Designing a nanobody against a helical face of Protein C10

The surface covered by this nanobody is a largely helical face of Protein C10 from Mollusca, where nonpolar side chains mix with polar and charged ones. Every structure here, and every gain, loss or tie, is a computational estimate and not a measurement.

Target sequence: MAAPLQHFSLQDCKNALSDVLDALKEGENFQRLEEAKISAGNDMLRTMQIVFPVATNIQMTVIERYGFPPDGEGIIRFTQAVKMYEKQDEEIQQLNHALKTLLIPSVTVVPSGPEQHNGS

Starting nanobody: QVQLVESGGGSVQAGGSLRLSCAASGVVSSVRTLGWFRQAPGKQREFVAAINLGIDIIYYADSVKGRFTITRDNAKNTMYLQMDSLKPEDTAVYYCNALSGPIPERTHTYWGQGTQVTVSS

Structure prediction before any mutation:
Amino acid sequence: MAAPLQHFSLQDCKNALSDVLDALKEGENFQRLEEAKISAGNDMLRTMQIVFPVATNIQMTVIERYGFPPDGEGIIRFTQAVKMYEKQDEEIQQLNHALKTLLIPSVTVVPSGPEQHNGS
Amino acid sequence: QVQLVESGGGSVQAGGSLRLSCAASGVVSSVRTLGWFRQAPGKQREFVAAINLGIDIIYYADSVKGRFTITRDNAKNTMYLQMDSLKPEDTAVYYCNALSGPIPERTHTYWGQGTQVTVSS
């Protein structure tokens, strides 16, 4: 499982995670994310449809600078590298936790369940 | 385009276990989020669990947390939902869900046909 990481060191991982966090917090990106979260509300399906794609697109742009293809495979490979380094580095654990917290605020199960919407 | 096929549903007594599978085919390299939803008769479809592949976030509905576990086998393009300590209120049709696309305005949502889970007292 080490082949995808031949040019992606522990320090690169820290830098990449920091860069992703910075990009997500940048004014225009942050506003796009907040608007998406408000639009999605407590609906996990809408969060998956609206919030995740905004965040993932920003993430793809950043990790491309670290040699990951800007697509689903690149994101998967980046995530695998983060999981590997997270096991051995507390700062990466903290950065990864911050990233996850930024993208998905607490989602509580609401008795009404996920809403259907986007009428035709 | 992505196709999803659920399997593993069935009938079980309360306290029992089932493992659902969701096999993905087609342009699976574009899939960024996988999830499980369920719909009981007369109720709206509700969220069960999801995994975001870009950040490796696994998220569970409170009603299943601690009892259900989502996992993935990337080599087989298959997602699993291990359901333990099943209760009658878990009775529903379970749907797997995938979102694909590189950007928000080109994100496509895919659903499987569903698999029935019935939990009797």
């Amino acid at each position: 499982m080490a082949a995808p990481l031949q040019h992606f060191s522990l320090q690169d991982c820290k830098n990449a995670l920091s860069d992703v966090l910075d990009a997500l917090k940048e004014g225009e990106n942050f506003q796009r994310l907040e608007e998406a979260k408000i639009s999605a509300g407590n609906d996990m399906l809408r969060t998956m449809q609206i919030v995740f794609p905004v965040a993932t697109n920003i993430q793809m742009t950043v990790i491309e600078r670290y040699g990951f293809p800007p697509d689903g495979e690149g994101i998967i490979r980046f995530t695998q590298a983060v999981k590997m380094y997270e096991k051995q580095d507390e700062e990466i654990q903290q950065l990864n936790h911050a990233l996850k917290t930024l993208l998905i605020p607490s989602v509580t199960v609401v008795p009404s369940g996920p809403e259907q919407h986007n009428g035709s | 385009q992505v196709q999803l096929v659920e399997s593993g549903g069935g009938s079980v007594q309360a306290g029992g276990s089932l493992r659902l599978s969701c096999a993905a085919s087609g342009v699976v390299s574009s899939v960024r989020t996988l999830g499980w939803f369920r719909q009981a008769p007369g109720k709206q479809r509700e969220f069960v669990a999801a995994i975001n592949l870009g950040i490796d976030i696994i998220y569970y509905a409170d009603s299943v947390k601690g009892r259900f576990t989502i996992t993935r086998d990337n080599a087989k393009n298959t997602m699993y939902l291990q359901m333990d300590s099943l209760k009658p209120e878990d009775t529903a049709v379970y749907y797997c869900n995938a979102l694909s696309g590189p950007i928000p305005e080109r994100t496509h949502t895919y659903w499987g046909q569903g698999t029935q889970v019935t939990v009797s007292s």

Numbering runs sequentially along each chain, without an antibody scheme. All mutations are in the nanobody, in its three binding loops (CDR1 to CDR3) or the supporting framework. Each variant is built on and compared with the current lead, initially the starting design.

What does Ile57Ser do in CDR2? The modelled interaction gets much stronger, and this variant becomes the current lead. Both isoleucine and serine lie against the target's Lys100, so the contacts alone do not explain the gain. The nanobody does settle differently, which suggests that a small, polar side chain allows a better overall fit.

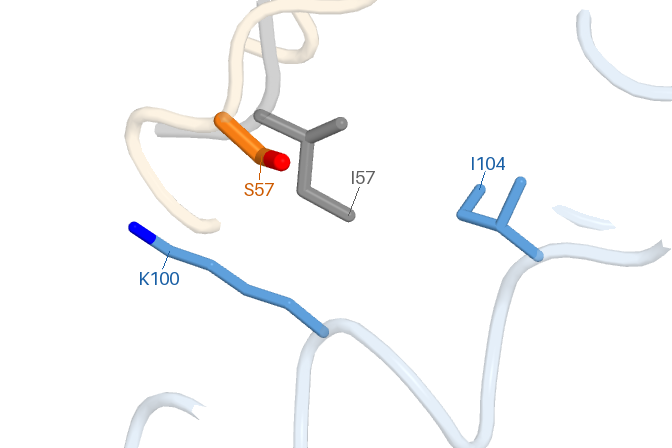
Ile57Ser is shown with the old side chain in gray, the new one in orange, and the target's Lys100 and Ile104 in blue. In every panel, a dashed line is a polar contact in that particular model; the description keeps to bonds found in a majority of the models.

How does the combination of Gly35Ile, Ile55Asp, Asn97Leu and Leu99Phe fare? It ranks far lower and is dropped. In the current lead, CDR2's Ile55 rests against the target's Leu99, Lys100 and Leu103, while the other mutated positions lie near the target's Met48. The variant has no reliable placement on the target. A charge beside leucines or crowding around Met48 could be responsible, but no single mutation can be blamed.

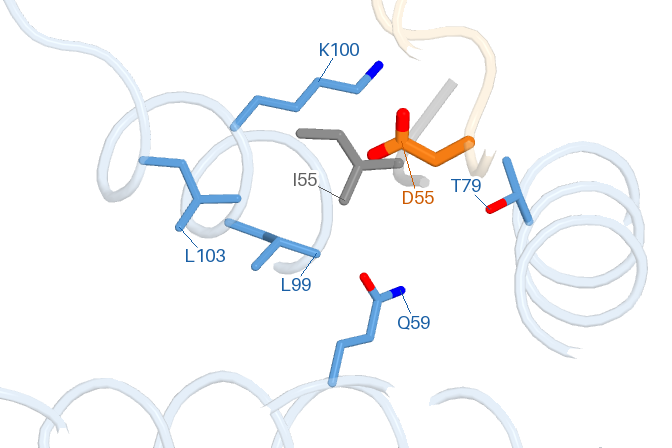
Ile55Asp, overlaid on the earlier design's pose, appears with the target's Gln59, Thr79, Leu99, Lys100 and Leu103.

What follows from Pro104Val in CDR3? Predicted affinity is lower, so proline stays. The proline touches the target's Pro53 and Val54, whereas valine keeps only Pro53 as the nanobody moves. In this version of the loop, the rigid ring may help hold that nonpolar contact together.

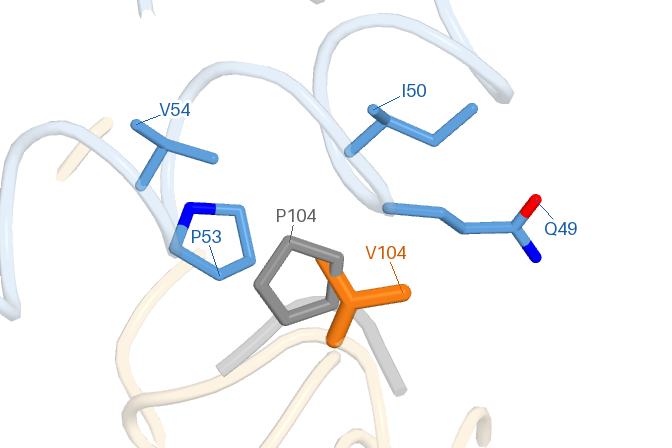
Pro104Val is drawn with the target's Gln49, Ile50, Pro53 and Val54.

What is the effect of Leu53Tyr in CDR2? The variant is expected to be a weaker binder and is set aside. Leucine only grazes the target's Ile75 and Thr79. Tyrosine reaches the target's Ile76, but the nanobody repositions, and its Ile55 and Ser57 both lose the target's Lys100. The new contact seems to cost more than it brings.

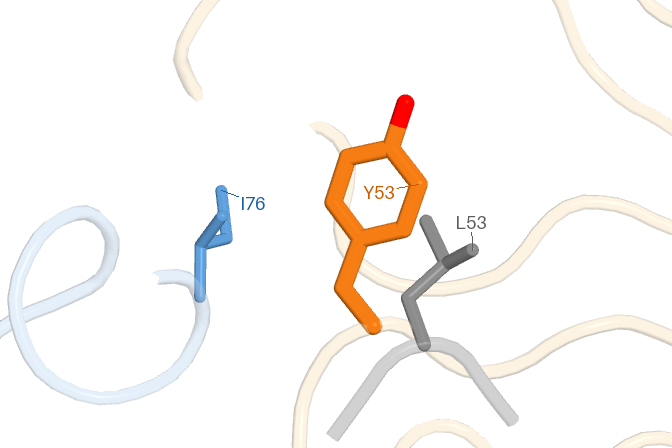
Leu53Tyr is shown beside the target's Ile76.

Does His108Leu in CDR3 make a difference? The ranking is essentially unchanged, and histidine is retained. Although the nanobody sits somewhat differently, neither side chain makes lasting contact with the target, so the added nonpolar surface has no evident partner.

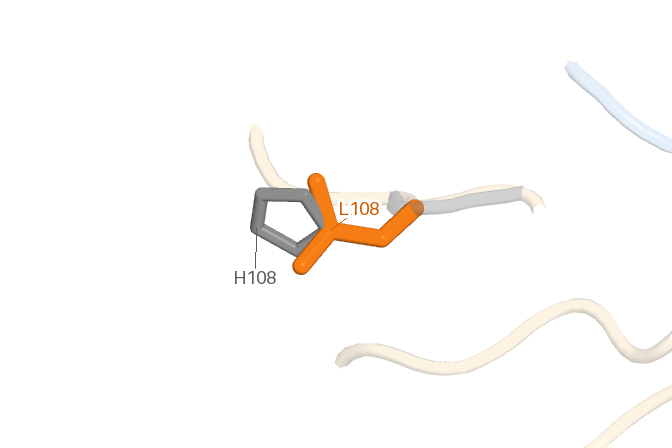
His108Leu is shown with the old binder overlaid on the new pose and no target residue near enough to draw.

What about Thr109Arg, next along CDR3? This variant is predicted to bind far more weakly and is discarded. Threonine hydrogen-bonds to the target's Gln49, while the arginine variant cannot be placed with confidence. A long, charged side chain is probably a poor substitute for this compact polar contact.

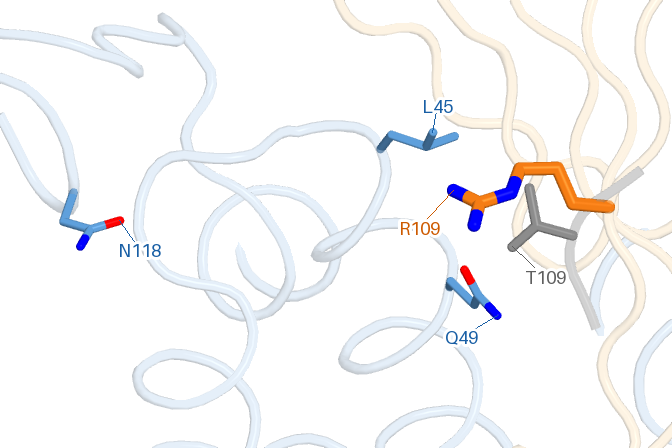
Thr109Arg appears with the target's Leu45, Gln49 and Asn118.

What happens when Arg32Tyr in CDR1 joins Pro102Leu, Ile103Tyr and Pro104Val in CDR3? The modelled interaction gets stronger, and all four pass into the current lead. The old residues at 32, 102 and 103 only brush the target. Now Tyr32 meets the target's Gly72, Leu102 lies against its Thr56, Met60 and Asp71, and Tyr103 hydrogen-bonds to its Asn57. With the nanobody reseated, position 104 trades the target's Pro53 and Val54 for Ile50. Pro104Val was unfavorable alone, so it either works differently in the remodelled loop or is outweighed by its companions.

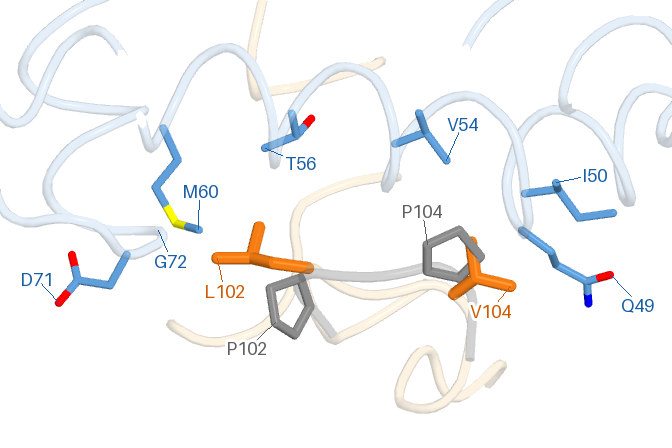
Pro102Leu and Pro104Val are drawn with the target's Gln49, Ile50, Val54, Thr56, Met60, Asp71 and Gly72.

Where do Gly35Ala, Ser57Asp, Leu102Pro and Val104Pro take the design? It ranks lower, and none is kept. Ala35 makes firmer contact with the target's Met48, but the nanobody's Ala50 loses that residue. Asp57 puts a charge against the target's nonpolar Ile104. In CDR3, Pro102 merely skims the area that leucine covered, and Pro104 swaps the target's Ile50 for Pro53. Looser packing at 102 is one plausible cost, though the mutations cannot be separated.

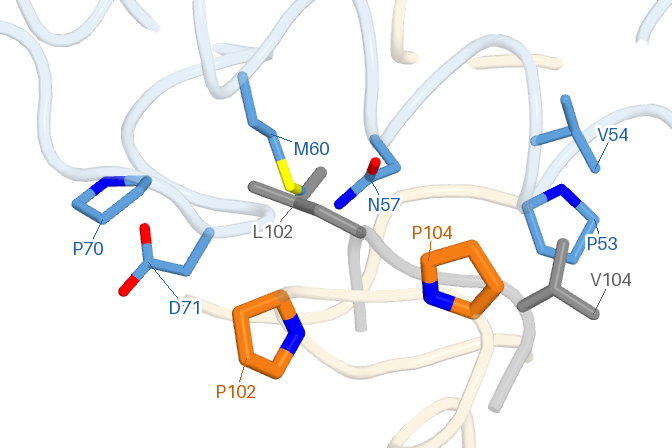
Leu102Pro and Val104Pro, with the old binder overlaid on the new pose, appear with the target's Pro53, Val54, Asn57, Met60, Pro70 and Asp71.

How does CDR3 respond to Thr109Ser? Predicted affinity is lower, and threonine remains. Serine still has a hydroxyl, yet the hydrogen bond to the target's Gln49 disappears and nearby loop contacts rearrange. Threonine's methyl group may help orient the hydroxyl, which suggests that shape matters here as well as polarity.

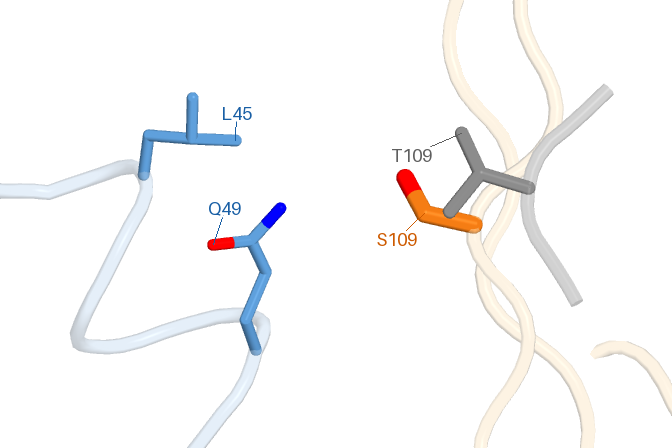
Thr109Ser is shown with the target's Leu45 and Gln49.

What comes of combining Gly35Leu, Asp56Arg, Asn97Tyr and Tyr103Phe? The variant is expected to be a much weaker binder and is not carried forward. No dependable bound arrangement emerges, so the explanation rests on the current lead. There, CDR2's Asp56 forms a salt bridge with the target's Lys83, which arginine would be expected to repel. Phenylalanine lacks the hydroxyl that CDR3's Tyr103 can offer the target's Asn57, and positions 35 and 97 again gain bulk near its Met48. Any of these could contribute.

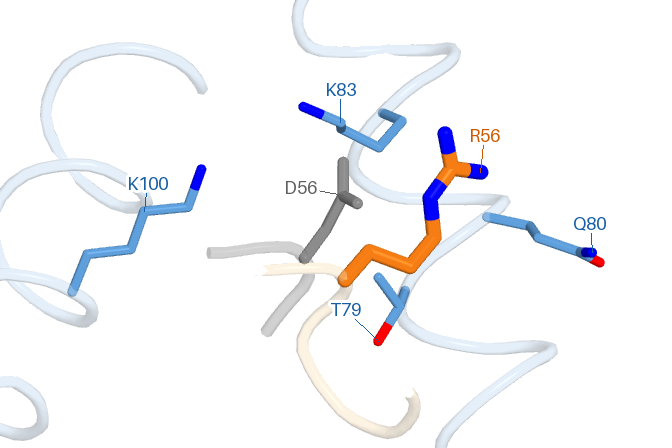
Asp56Arg is drawn with the target's Thr79, Gln80, Lys83 and Lys100.

What does Gly35Tyr do by itself, at the end of CDR1? The modelled interaction gets much weaker, so glycine stays. Glycine hardly reaches the target's Met48, while tyrosine presses against it and hydrogen-bonds to its backbone. However, the nanobody moves: its Thr33 loses the target's Met48 and Phe52, and its Phe37 loses Met48 too, despite new contacts elsewhere. Glycine probably leaves room for that methionine, consistent with the lower ranking of every variant that enlarges position 35.

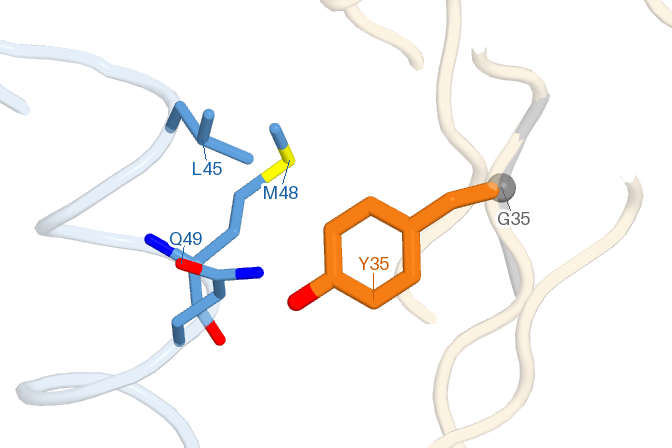
Gly35Tyr, with the old binder overlaid on the new pose, appears with the target's Leu45, Met48 and Gln49.

How does Ser57Trp in CDR2 compare? It is predicted to bind more weakly and is left behind. Serine has no persistent target contact in the current lead, whereas tryptophan spreads across the target's Met44, Phe52, Lys100 and Ile104. The nanobody's Tyr59 loses the target's Phe52, so the large ring may be competing with a neighbor for the same surface.

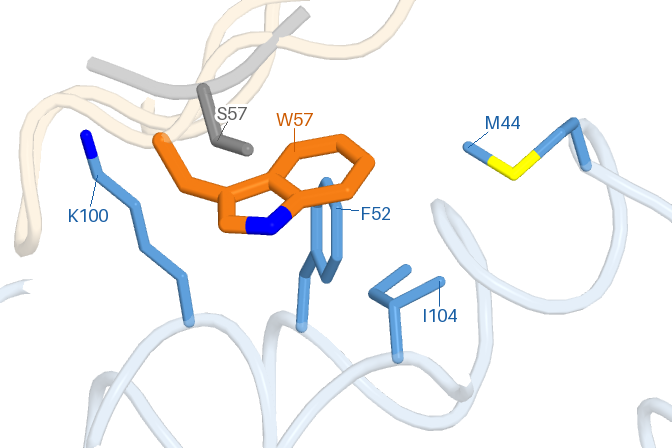
Ser57Trp is shown with the target's Met44, Phe52, Lys100 and Ile104.

And what of Ser57Leu? This variant also ranks lower, leaving serine in place. Leucine adds contact with the target's Phe52, Lys100 and Ile104 with no evident loss elsewhere, so the contacts do not account for the result. Still, serine outranks isoleucine, tryptophan and leucine, which suggests that this position favors a small side chain.

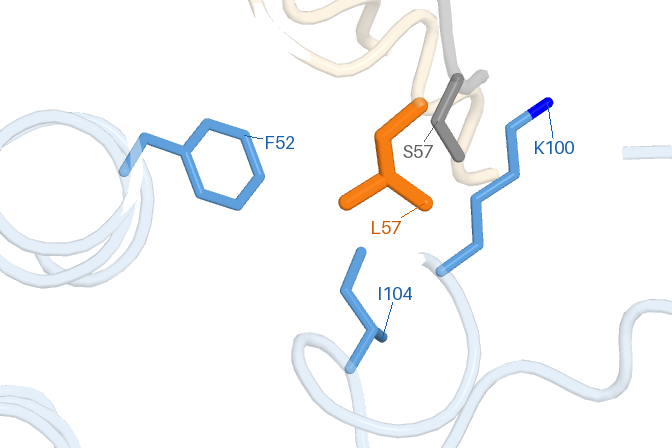
Ser57Leu is drawn with the target's Phe52, Lys100 and Ile104.

What does Leu99Trp bring to CDR3? Predicted affinity stays about level, and leucine is kept. Tryptophan preserves leucine's contacts with the target's Met48 and Gln49 and extends to its Leu45. Meanwhile, the nanobody's Thr109 loses its hydrogen bond to Gln49, and its Phe47 replaces Ala50 against Met48. The gains and losses appear to cancel.

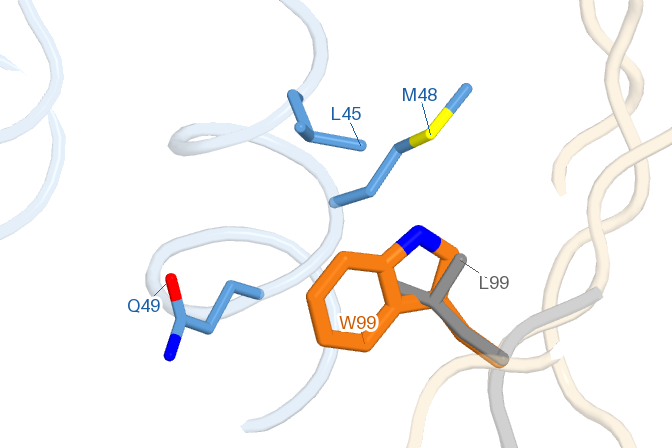
Leu99Trp appears with the target's Leu45, Met48 and Gln49.

What is the result of Gly54Tyr in CDR2? The variant is predicted to bind more tightly and becomes the current lead. The backbone hydrogen bond from position 54 to the target's Thr79 survives, and the new ring lies against the target's Thr56, Gly72, Ile75 and Ile76. Although the nanobody's Leu102 gives up Thr56, tyrosine seems to fill available space on a largely nonpolar patch while leaving CDR2 anchored.

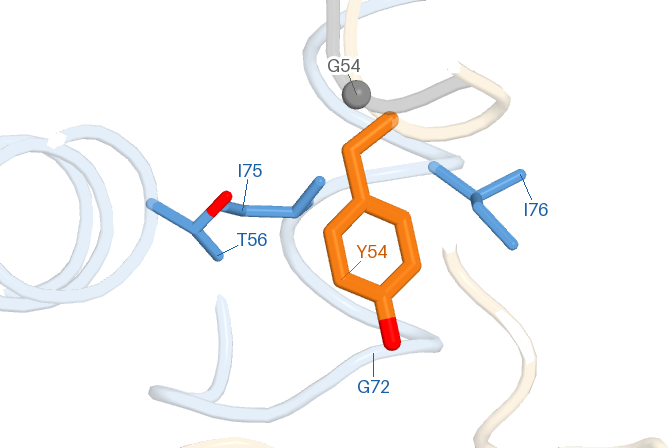
Gly54Tyr is shown with the target's Thr56, Gly72, Ile75 and Ile76.

Do Ile58Thr in CDR2 and Thr107Val in CDR3 alter the picture? The modelled interaction is about as strong as before, and neither is adopted. Position 58 makes no sustained target contact with either side chain. Val107 sits more firmly on the target's Pro53 than threonine does, a reasonable nonpolar match that brings the pair no clear benefit.

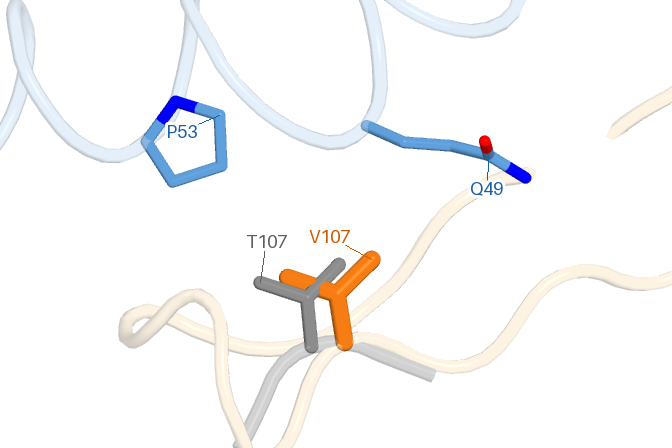
Thr107Val is drawn with the target's Gln49 and Pro53.

How do Thr33Val in CDR1 and Asn52Tyr in CDR2 fare together? Predicted affinity is higher, and both enter the current lead. Valine keeps threonine's contacts with the target's Met48 and Phe52, with a methyl replacing the hydroxyl beside these nonpolar residues. Asn52 simply touches the target's Phe52, whereas Tyr52 also reaches its Leu103 and hydrogen-bonds to its Thr56 and the Phe52 backbone. The nanobody's Ile55 loses Leu103, and its Ala50 loses Met48. Both mutations make chemical sense, but their individual shares are unknown.

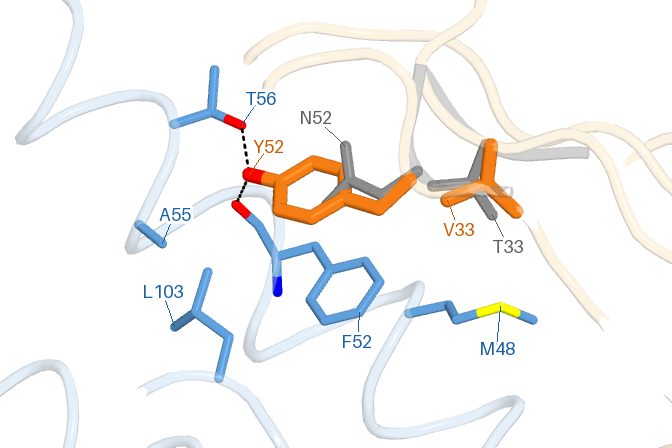
Asn52Tyr and Thr33Val appear with the target's Met48, Phe52, Ala55, Thr56 and Leu103.

This design is the best overall and ranks far higher than the start. It carries Arg32Tyr, Thr33Val, Asn52Tyr, Gly54Tyr, Ile57Ser, Pro102Leu, Ile103Tyr and Pro104Val. In its confidently predicted interface, Tyr32 now lies by the target's Phe52 and Pro53 and hydrogen-bonds to the backbone of its Met48.

Final nanobody: QVQLVESGGGSVQAGGSLRLSCAASGVVSSVYVLGWFRQAPGKQREFVAAIYLYIDSIYYADSVKGRFTITRDNAKNTMYLQMDSLKPEDTAVYYCNALSGLYVERTHTYWGQGTQVTVSS

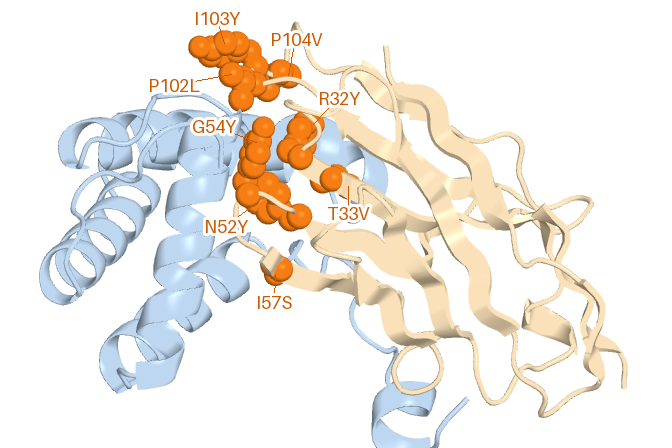
The final complex shows the target in pale blue, the nanobody in pale orange, and side chains that differ from the start as orange spheres.

For this target, the predictions favor nonpolar and aromatic cover over its Met44, Leu45, Met48 and Phe52, supplied by the nanobody's Tyr32, Val33, Phe37, Phe47, Tyr59, Leu99 and Trp111. In CDR2, they favor tyrosine at 54 against the target's Ile75 and Ile76, with Ile55 beside the target's Leu99 and an acidic residue at 56 facing its Lys83. In CDR3, they favor threonine at 109 opposite the target's Gln49. Tyr52 paired with Val33 also does well, as does the set of Tyr32, Leu102, Tyr103 and Val104, whose CDR3 members cover the target's Ile50, Pro53, Asn57 and Met60.

The predictions favor keeping the nanobody small at 35 and 57, with glycine and serine. They argue against bulk at those positions, tyrosine at 53, and arginine or serine at 109. Added contact tends to be favored where there is room for it and the neighboring residues keep their hold.